Student: A phenylalanine on a target loop sits against the first and third helices of this 63-residue minibinder. The target is an AraC family transcriptional regulator from Bacteroidota, or possibly one domain of it.

Target sequence: MAPTIKNLPETLLIGKKVRMNFLNNRTQELWKSFMPRKKEILNSIGDDLYSVEVYDSLSYFDTFSPANEFDKWAAVKVEDGKSPPEDMEKLTIPSGLYAVFLFKGKASEAPAMYQYILGTWMPSSEYQLDHRPHFAVMGEKHKNNDPDSEEEFWIPIKSKSD

Starting binder: MDQMEHQPMLYLVRQFIRKGGARDPRDKRELERLLERVAAAGPDDDRLIGELMELAARIIAEN

Here is the predicted structure of the unmutated complex.
């Protein structure tokens, strides 16, 4: 399915983060610690959950090692990032262009979508990866372990000619 | 719940293989076989994913 190209304005999130890699996967730990405390964030905008990956550089995608680390966030969108709850932090997603893919399916099908995005769609498009956060938006159509589950994959892009 | 944790893994391992990261043909065949098994099993098979990542790490360390 073709993505929607959107220009994201600067976006403020509050949440929790962990430093992890594929050899030390801390995703379950992160979400188990965040979800009971989500309601402590009083200035949230909507009910969407943001799953964010922040890489140190684009070289993460060029020089593979399972030991390469990145920051993983569980967060919600906020109007301002002042005074986050204890052990929570602000994340600012800078403004910029995103390719937005609607993913419908079970978690087991998500790796195939990302393989398509990076391996097929991006190379044949007018775009390349940009160094900004990658994220998924899990809204009201997100369902746990359900083939009808829907979420958005937001992939940071820039023009190849830029 | 969170479907992004393993999303670039298949792509990255495929690129590693394409760029000649596994110089030993036996390592290349083992990587390809595990990669296909992980792709078929999906992100819920943590043990199989772990085997793939450990093999990749071992091959990188040997280079």
């Amino acid at each position: 399915m073709a993505p929607t190209i959107k220009n994201l304005p600067e976006t403020l999130l509050i949440g929790k983060k962990v430093r992890m890699n594929f050899l030390n996967n801390r995703t379950q730990e992160l979400w188990k610690s965040f979800m009971p405390r989500k309601k402590e964030i009083l200035n949230s905008i909507g009910d969407d959950l943001y799953s964010v990956e922040v890489y140190d550089s684009l070289s993460y995608f060029d020089t593979f090692s399972p030991a390469n680390e990145f920051d993983k966030w569980a967060a919600v969108k906020v109007e301002d990032g002042k005074s986050p709850p204890e052990d929570m932090e602000k994340l600012t997603i800078p403004s910029g262009l995103y390719a937005v893919f609607l993913f419908k399916g079970k978690a087991s099908e998500a790796p195939a979508m990302y393989q398509y995005i990076l391996g097929t769609w991006m190379p044949s498009s007018e775009y390349q990866l940009d160094h900004r956060p990658h994220f998924a938006v899990m809204g009201e159509k997100h369902k746990n372990n359900d083939p009808d589950s829907e979420e958005e994959f937001w992939i940071p892009i820039k023009s190849k000619s830029d | 719940m969170d479907q992004m944790e393993h999303q670039p893994m298949l792509y990255l391992v495929r690129q590693f293989i394409r760029k000649g990261g596994a110089r030993d043909p036996r390592d290349k065949r083992e990587l390809e076989r595990l990669l296909e098994r992980v792709a078929a099993a999906g992100p819920d098979d943590d043990r199989l994913i772990g085997e793939l990542m450990e093999l990749a790490a071992r091959i990188i360390a040997e280079n």

How do they fit together?

Tutor: The structures and the effects on binding are all computed, not measured. Your phenylalanine is target F64, which meets binder L12, V13 and F16 in helix 1, and M53 and I60 in helix 3. Helix 1 also runs past target Y114, while binder D2 hydrogen-bonds to target W31 and S51 and forms a salt bridge with K72. Each mutant is made from and compared with the reference, the best design so far.

Student: What does Y11T do in helix 1?

Tutor: It is predicted to weaken binding greatly. Binder Y11 lies against target Q115, L118 and G119, with a backbone hydrogen bond to Q115. The mutant cannot be placed reliably, so its contacts are unknown. Threonine is probably too short to cover that stretch of target helix, and its branching near the backbone is poorly suited to a helix.

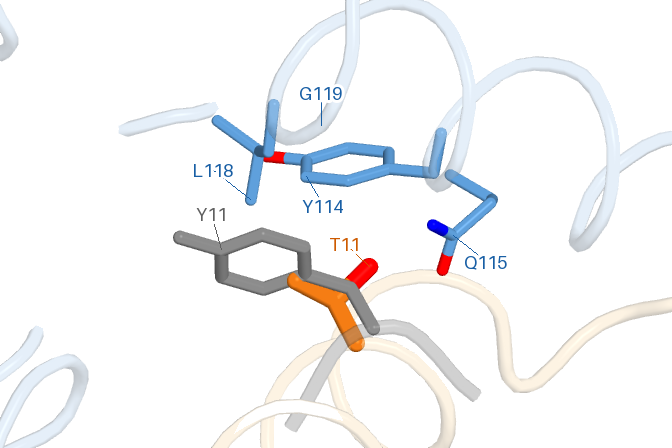
Y11T laid onto the reference pose near target Y114, Q115, L118 and G119, with the old side chain gray, the new one orange and target residues blue. Dashes in these pictures mark polar contacts in a single prediction; a bond that most other predictions lack is treated as absent in the text.

Student: And M53I, in helix 3?

Tutor: The modelled interaction gets weaker, so the starting design remains the reference. Methionine touches target F22, F64 and P66. Isoleucine keeps F22 and P66 and adds L23, but loses F64. Its shorter, stiffer shape may span these target loops less well.

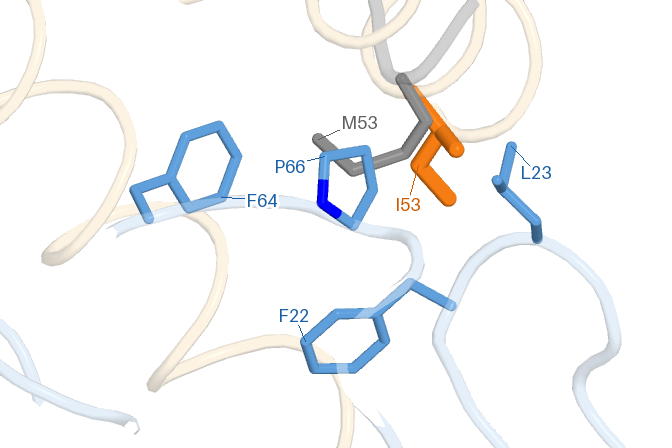
M53I with target F22, L23, F64 and P66.

Student: How does E5I fare?

Tutor: It is computed to be favorable and becomes the reference. In helix 1, binder E5 hydrogen-bonds to target N25 and T27. Isoleucine instead rests against target M20, F22 and F70, with a backbone hydrogen bond to E53. A nonpolar side chain plausibly suits this largely hydrophobic patch better than a charge. Other changes may contribute: binder Q3 reaches target F153 and Q7 hydrogen-bonds to the backbone of target A110 and M113, although Y11 loses its bond to Q115.

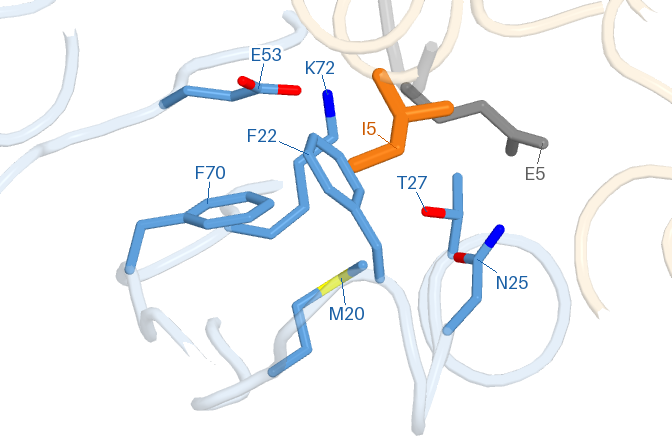
E5I among target M20, F22, N25, T27, E53 and F70.

Student: What about M4N, next door?

Tutor: Predicted binding is about the same, and M4 stays. Methionine lies among target residues including Y114, H134, F135, A136 and F153. Asparagine trades that packing for a hydrogen bond to target S51. The pose shifts, with binder M1 reaching target M35 and L49 and D2 losing its salt bridge. The rearrangement may compensate, so this does not show that the original pocket welcomes a polar group.

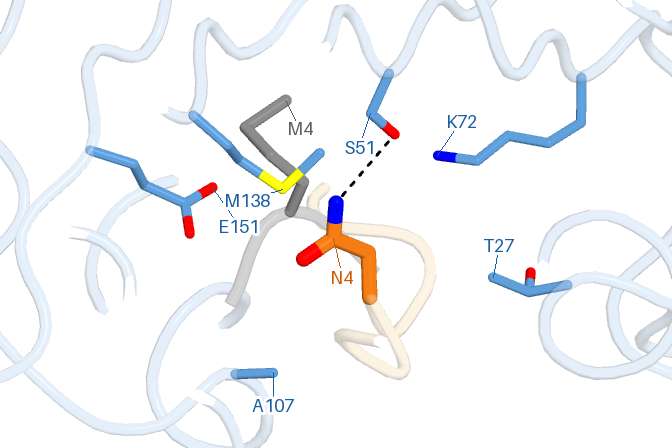
M4N with the old binder laid onto the new pose, near target T27, S51, K72 and E151.

Student: What happens with P8L?

Tutor: This mutant is predicted to bind more tightly, and L8 is carried forward with I5. Proline touches only target Y114, whereas leucine also reaches Y55 and F61. It probably fills that aromatic space better, and it restores a backbone NH that could steady helix 1. The result cannot separate those effects.

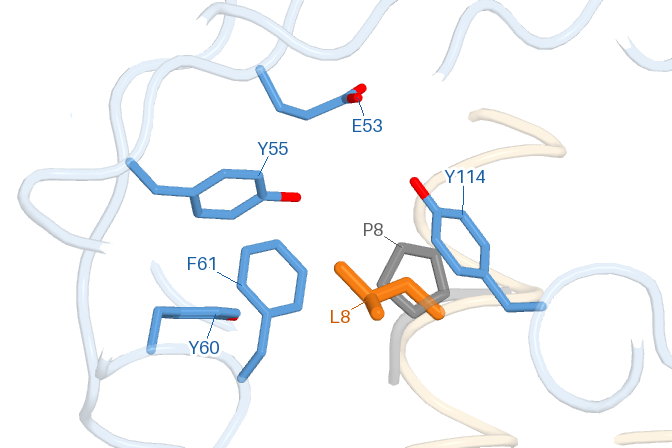
P8L with target Y55, Y60, F61 and Y114.

Student: Does A40N in helix 2 change anything?

Tutor: It is computed to be neutral and is not kept. Both alanine and asparagine merely graze target S108, so this position seems too peripheral for the swap to matter.

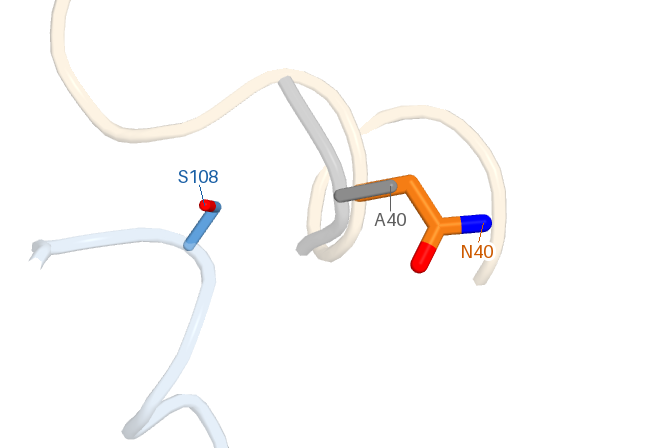
A40N beside target S108.

Student: And adding a charge with Q3E?

Tutor: The modelled interaction hardly changes, so Q3 remains. At the start of helix 1, either side chain lies against target F103, A107 and F153. Their similar shapes may matter more here than their difference in charge.

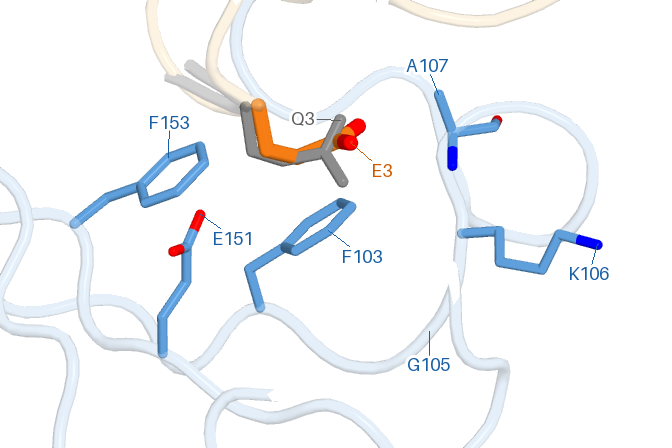
Q3E near target F103, A107, E151 and F153.

Student: Back at position 53, how does M53L compare?

Tutor: Predicted binding stays level, and the reference keeps methionine. M53 now touches target F22, L23, F64 and P66, while leucine holds only F22 and P66. Losing F64 therefore seems insufficient to explain the isoleucine result. Isoleucine's branching near the backbone may be the difficulty, though the two mutants come from different references.

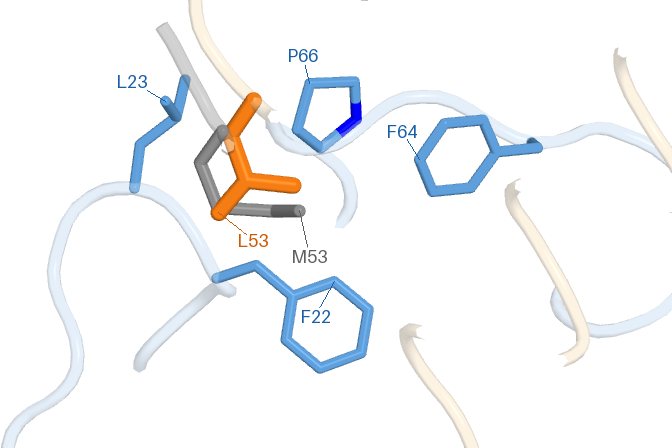
M53L with target F22, L23, F64 and P66.

Student: What does I5Y do?

Tutor: It is computed to be strongly unfavorable. In the current reference, I5 sits against target E53, F70 and K72. Tyrosine touches M20, F22, N25 and F70 and hydrogen-bonds to N25, while binder D2 loses its packing against target W31 and K72. The new contacts alone do not explain so large a loss. Perhaps the ring is too bulky for helix 1 to settle as before.

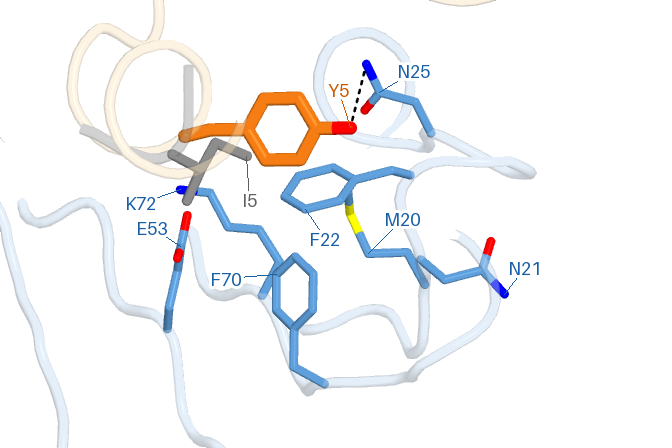
I5Y among target M20, F22, N25, E53, F70 and K72.

Student: How about D46I, in helix 3?

Tutor: It is predicted to leave binding essentially unchanged, so D46 stays. Aspartate only brushes target N25 and Q28, and isoleucine makes fuller contact with both. A hydrophobic group presumably earns little against these polar amides.

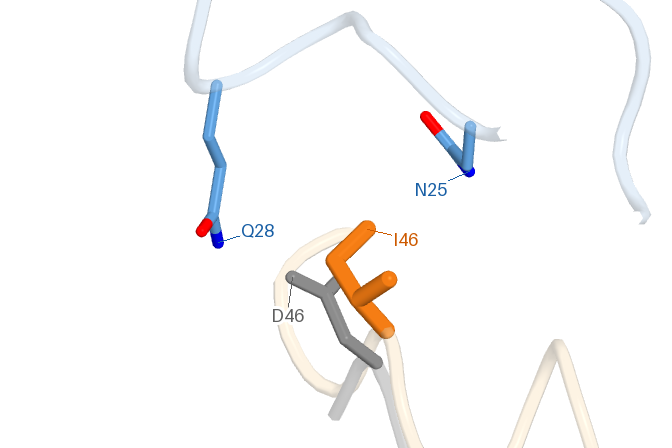
D46I beside target N25 and Q28.

Student: And H6F, in helix 1?

Tutor: The modelled interaction gets stronger, and F6 joins I5 and L8 in the reference. Histidine has no lasting contact with the target, whereas phenylalanine rests on target A107. Binder Q7 also gains contact with target F103 and gives up Y114. The benefit might come from added nonpolar contact or from a small adjustment of the helix.

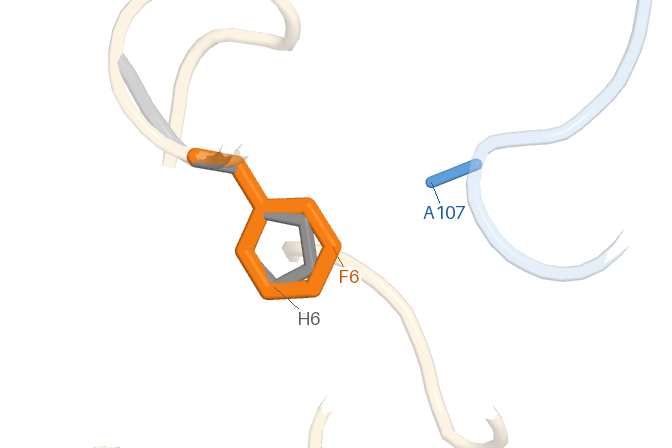
H6F beside target A107.

Student: What does phenylalanine do at position 4, in M4F?

Tutor: That mutant is predicted to bind more weakly. The ring keeps methionine's contacts with target Y114, H134, F135, A136 and F153 and adds E53 and I155. Meanwhile, binder D2 loses packing against target W31 and K72 and approaches the like-charged E53. A rigid ring may fit less comfortably than flexible methionine or small asparagine, even while touching more of the target.

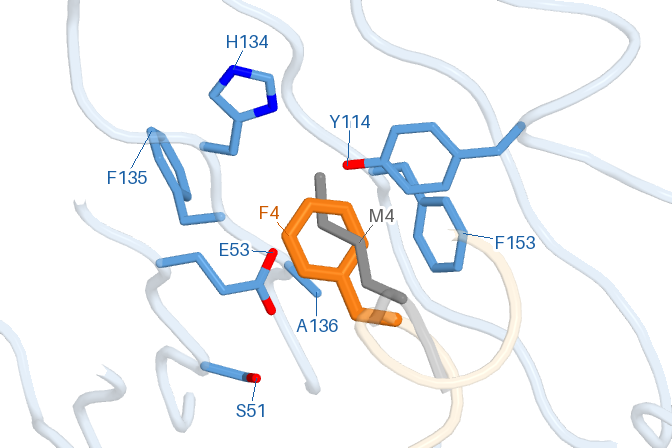
M4F among target E53, Y114, H134, F135, A136 and F153.

Student: What follows from L12A?

Tutor: The modelled interaction gets much weaker. From helix 1, L12 reaches target Y60 and F64. Alanine touches F22 and F64 but loses Y60, and binder M1 and D2 lose contacts too. A lone methyl group probably leaves this aromatic surface poorly covered, so leucine stays.

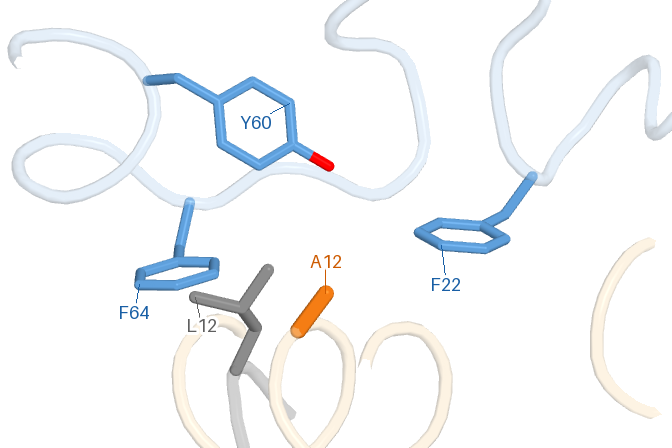
L12A with target F22, Y60 and F64.

Student: How does F6Y turn out?

Tutor: It is computed to be about neutral, and F6 is retained. Tyrosine only skims target A107, yet does as well as phenylalanine. Close contact with A107 is thus unlikely to be the whole reason phenylalanine outperforms histidine.

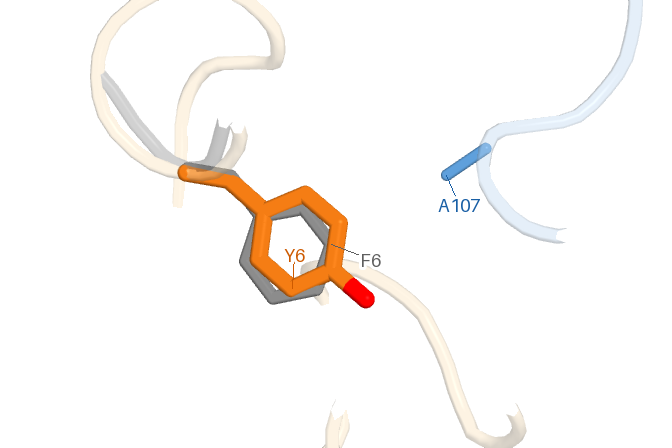
F6Y beside target A107.

Student: What about M1Q, in the N-terminal loop?

Tutor: It is predicted to weaken binding. Methionine leans on target F22, while glutamine finds no stable partner. Binder D2 also loses its hydrogen bond to target W31. A nonpolar first residue may help hold this end of the binder against the target.

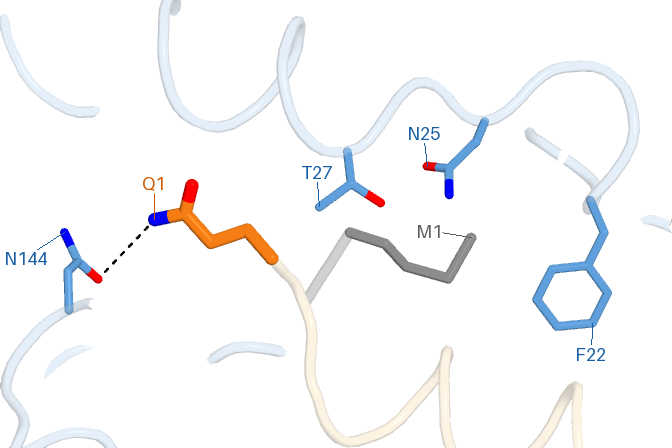
M1Q near target F22, N25, T27 and N144.

Student: And I60S, in helix 3?

Tutor: This mutation is computed to be unfavorable. Isoleucine lies against target F64 and S65, which serine scarcely reaches. The small polar side chain likely leaves part of the F64 ring uncovered.

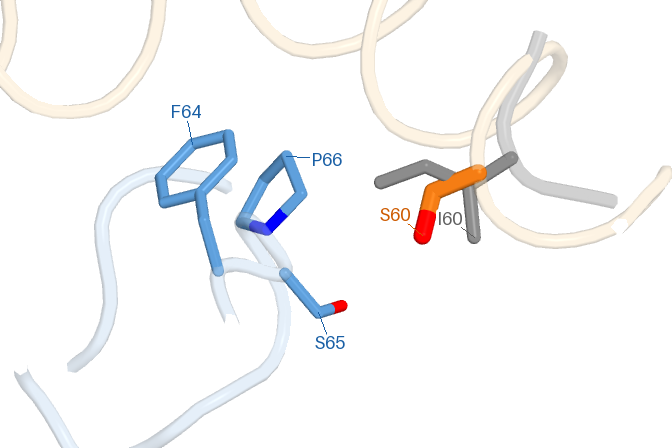
I60S with target F64, S65 and P66.

Student: What does R14W do in helix 1?

Tutor: Predicted binding is much the same, so R14 stays. In the reference, arginine makes only glancing contact with target A112 and Q115. Tryptophan settles against Q115, but covering that polar residue at the rim appears to add little.

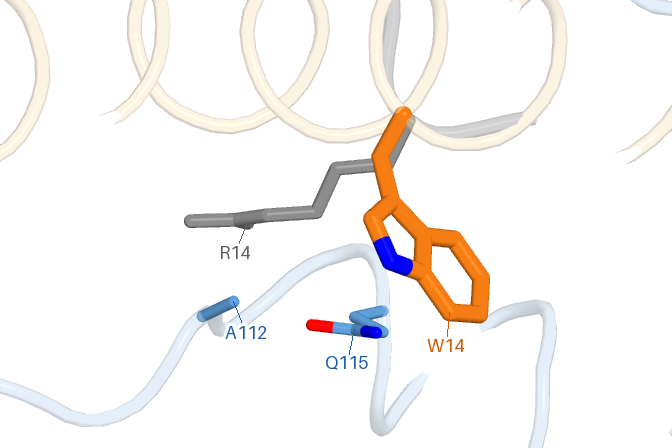
R14W beside target A112 and Q115.

Student: Which design is best overall?

Tutor: E5I+H6F+P8L. It is predicted to bind far more tightly than the starting design, and its interface is modelled with confidence.

Its sequence: MDQMIFQLMLYLVRQFIRKGGARDPRDKRELERLLERVAAAGPDDDRLIGELMELAARIIAEN

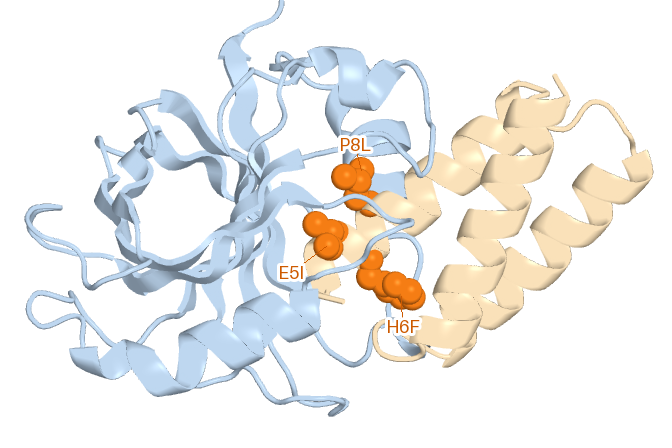
The whole E5I+H6F+P8L complex, with the target pale blue, the binder pale orange and the changed side chains as orange spheres.

Student: So what does this target want from a binder?

Tutor: The predictions favor a helix 1 with nonpolar side chains sized to a largely aromatic surface. That means compact isoleucine at position 5 against target F70, phenylalanine or tyrosine at 6 near A107, and leucine at 8 among Y55, F61 and Y114. They also favor keeping binder Y11 against target Q115 and L118, L12 against Y60 and F64, M1 on F22, and flexible M4 beside F135 and F153. In helix 3, they favor methionine or leucine at 53 and isoleucine at 60, covering the target loops around F22 and F64.

They argue most strongly against threonine at 11, alanine at 12 and tyrosine at 5, and also against phenylalanine at 4, isoleucine at 53, glutamine at 1 and serine at 60. Extra hydrophobic contact with the polar rim, from binder positions 14 or 46, brings no predicted gain.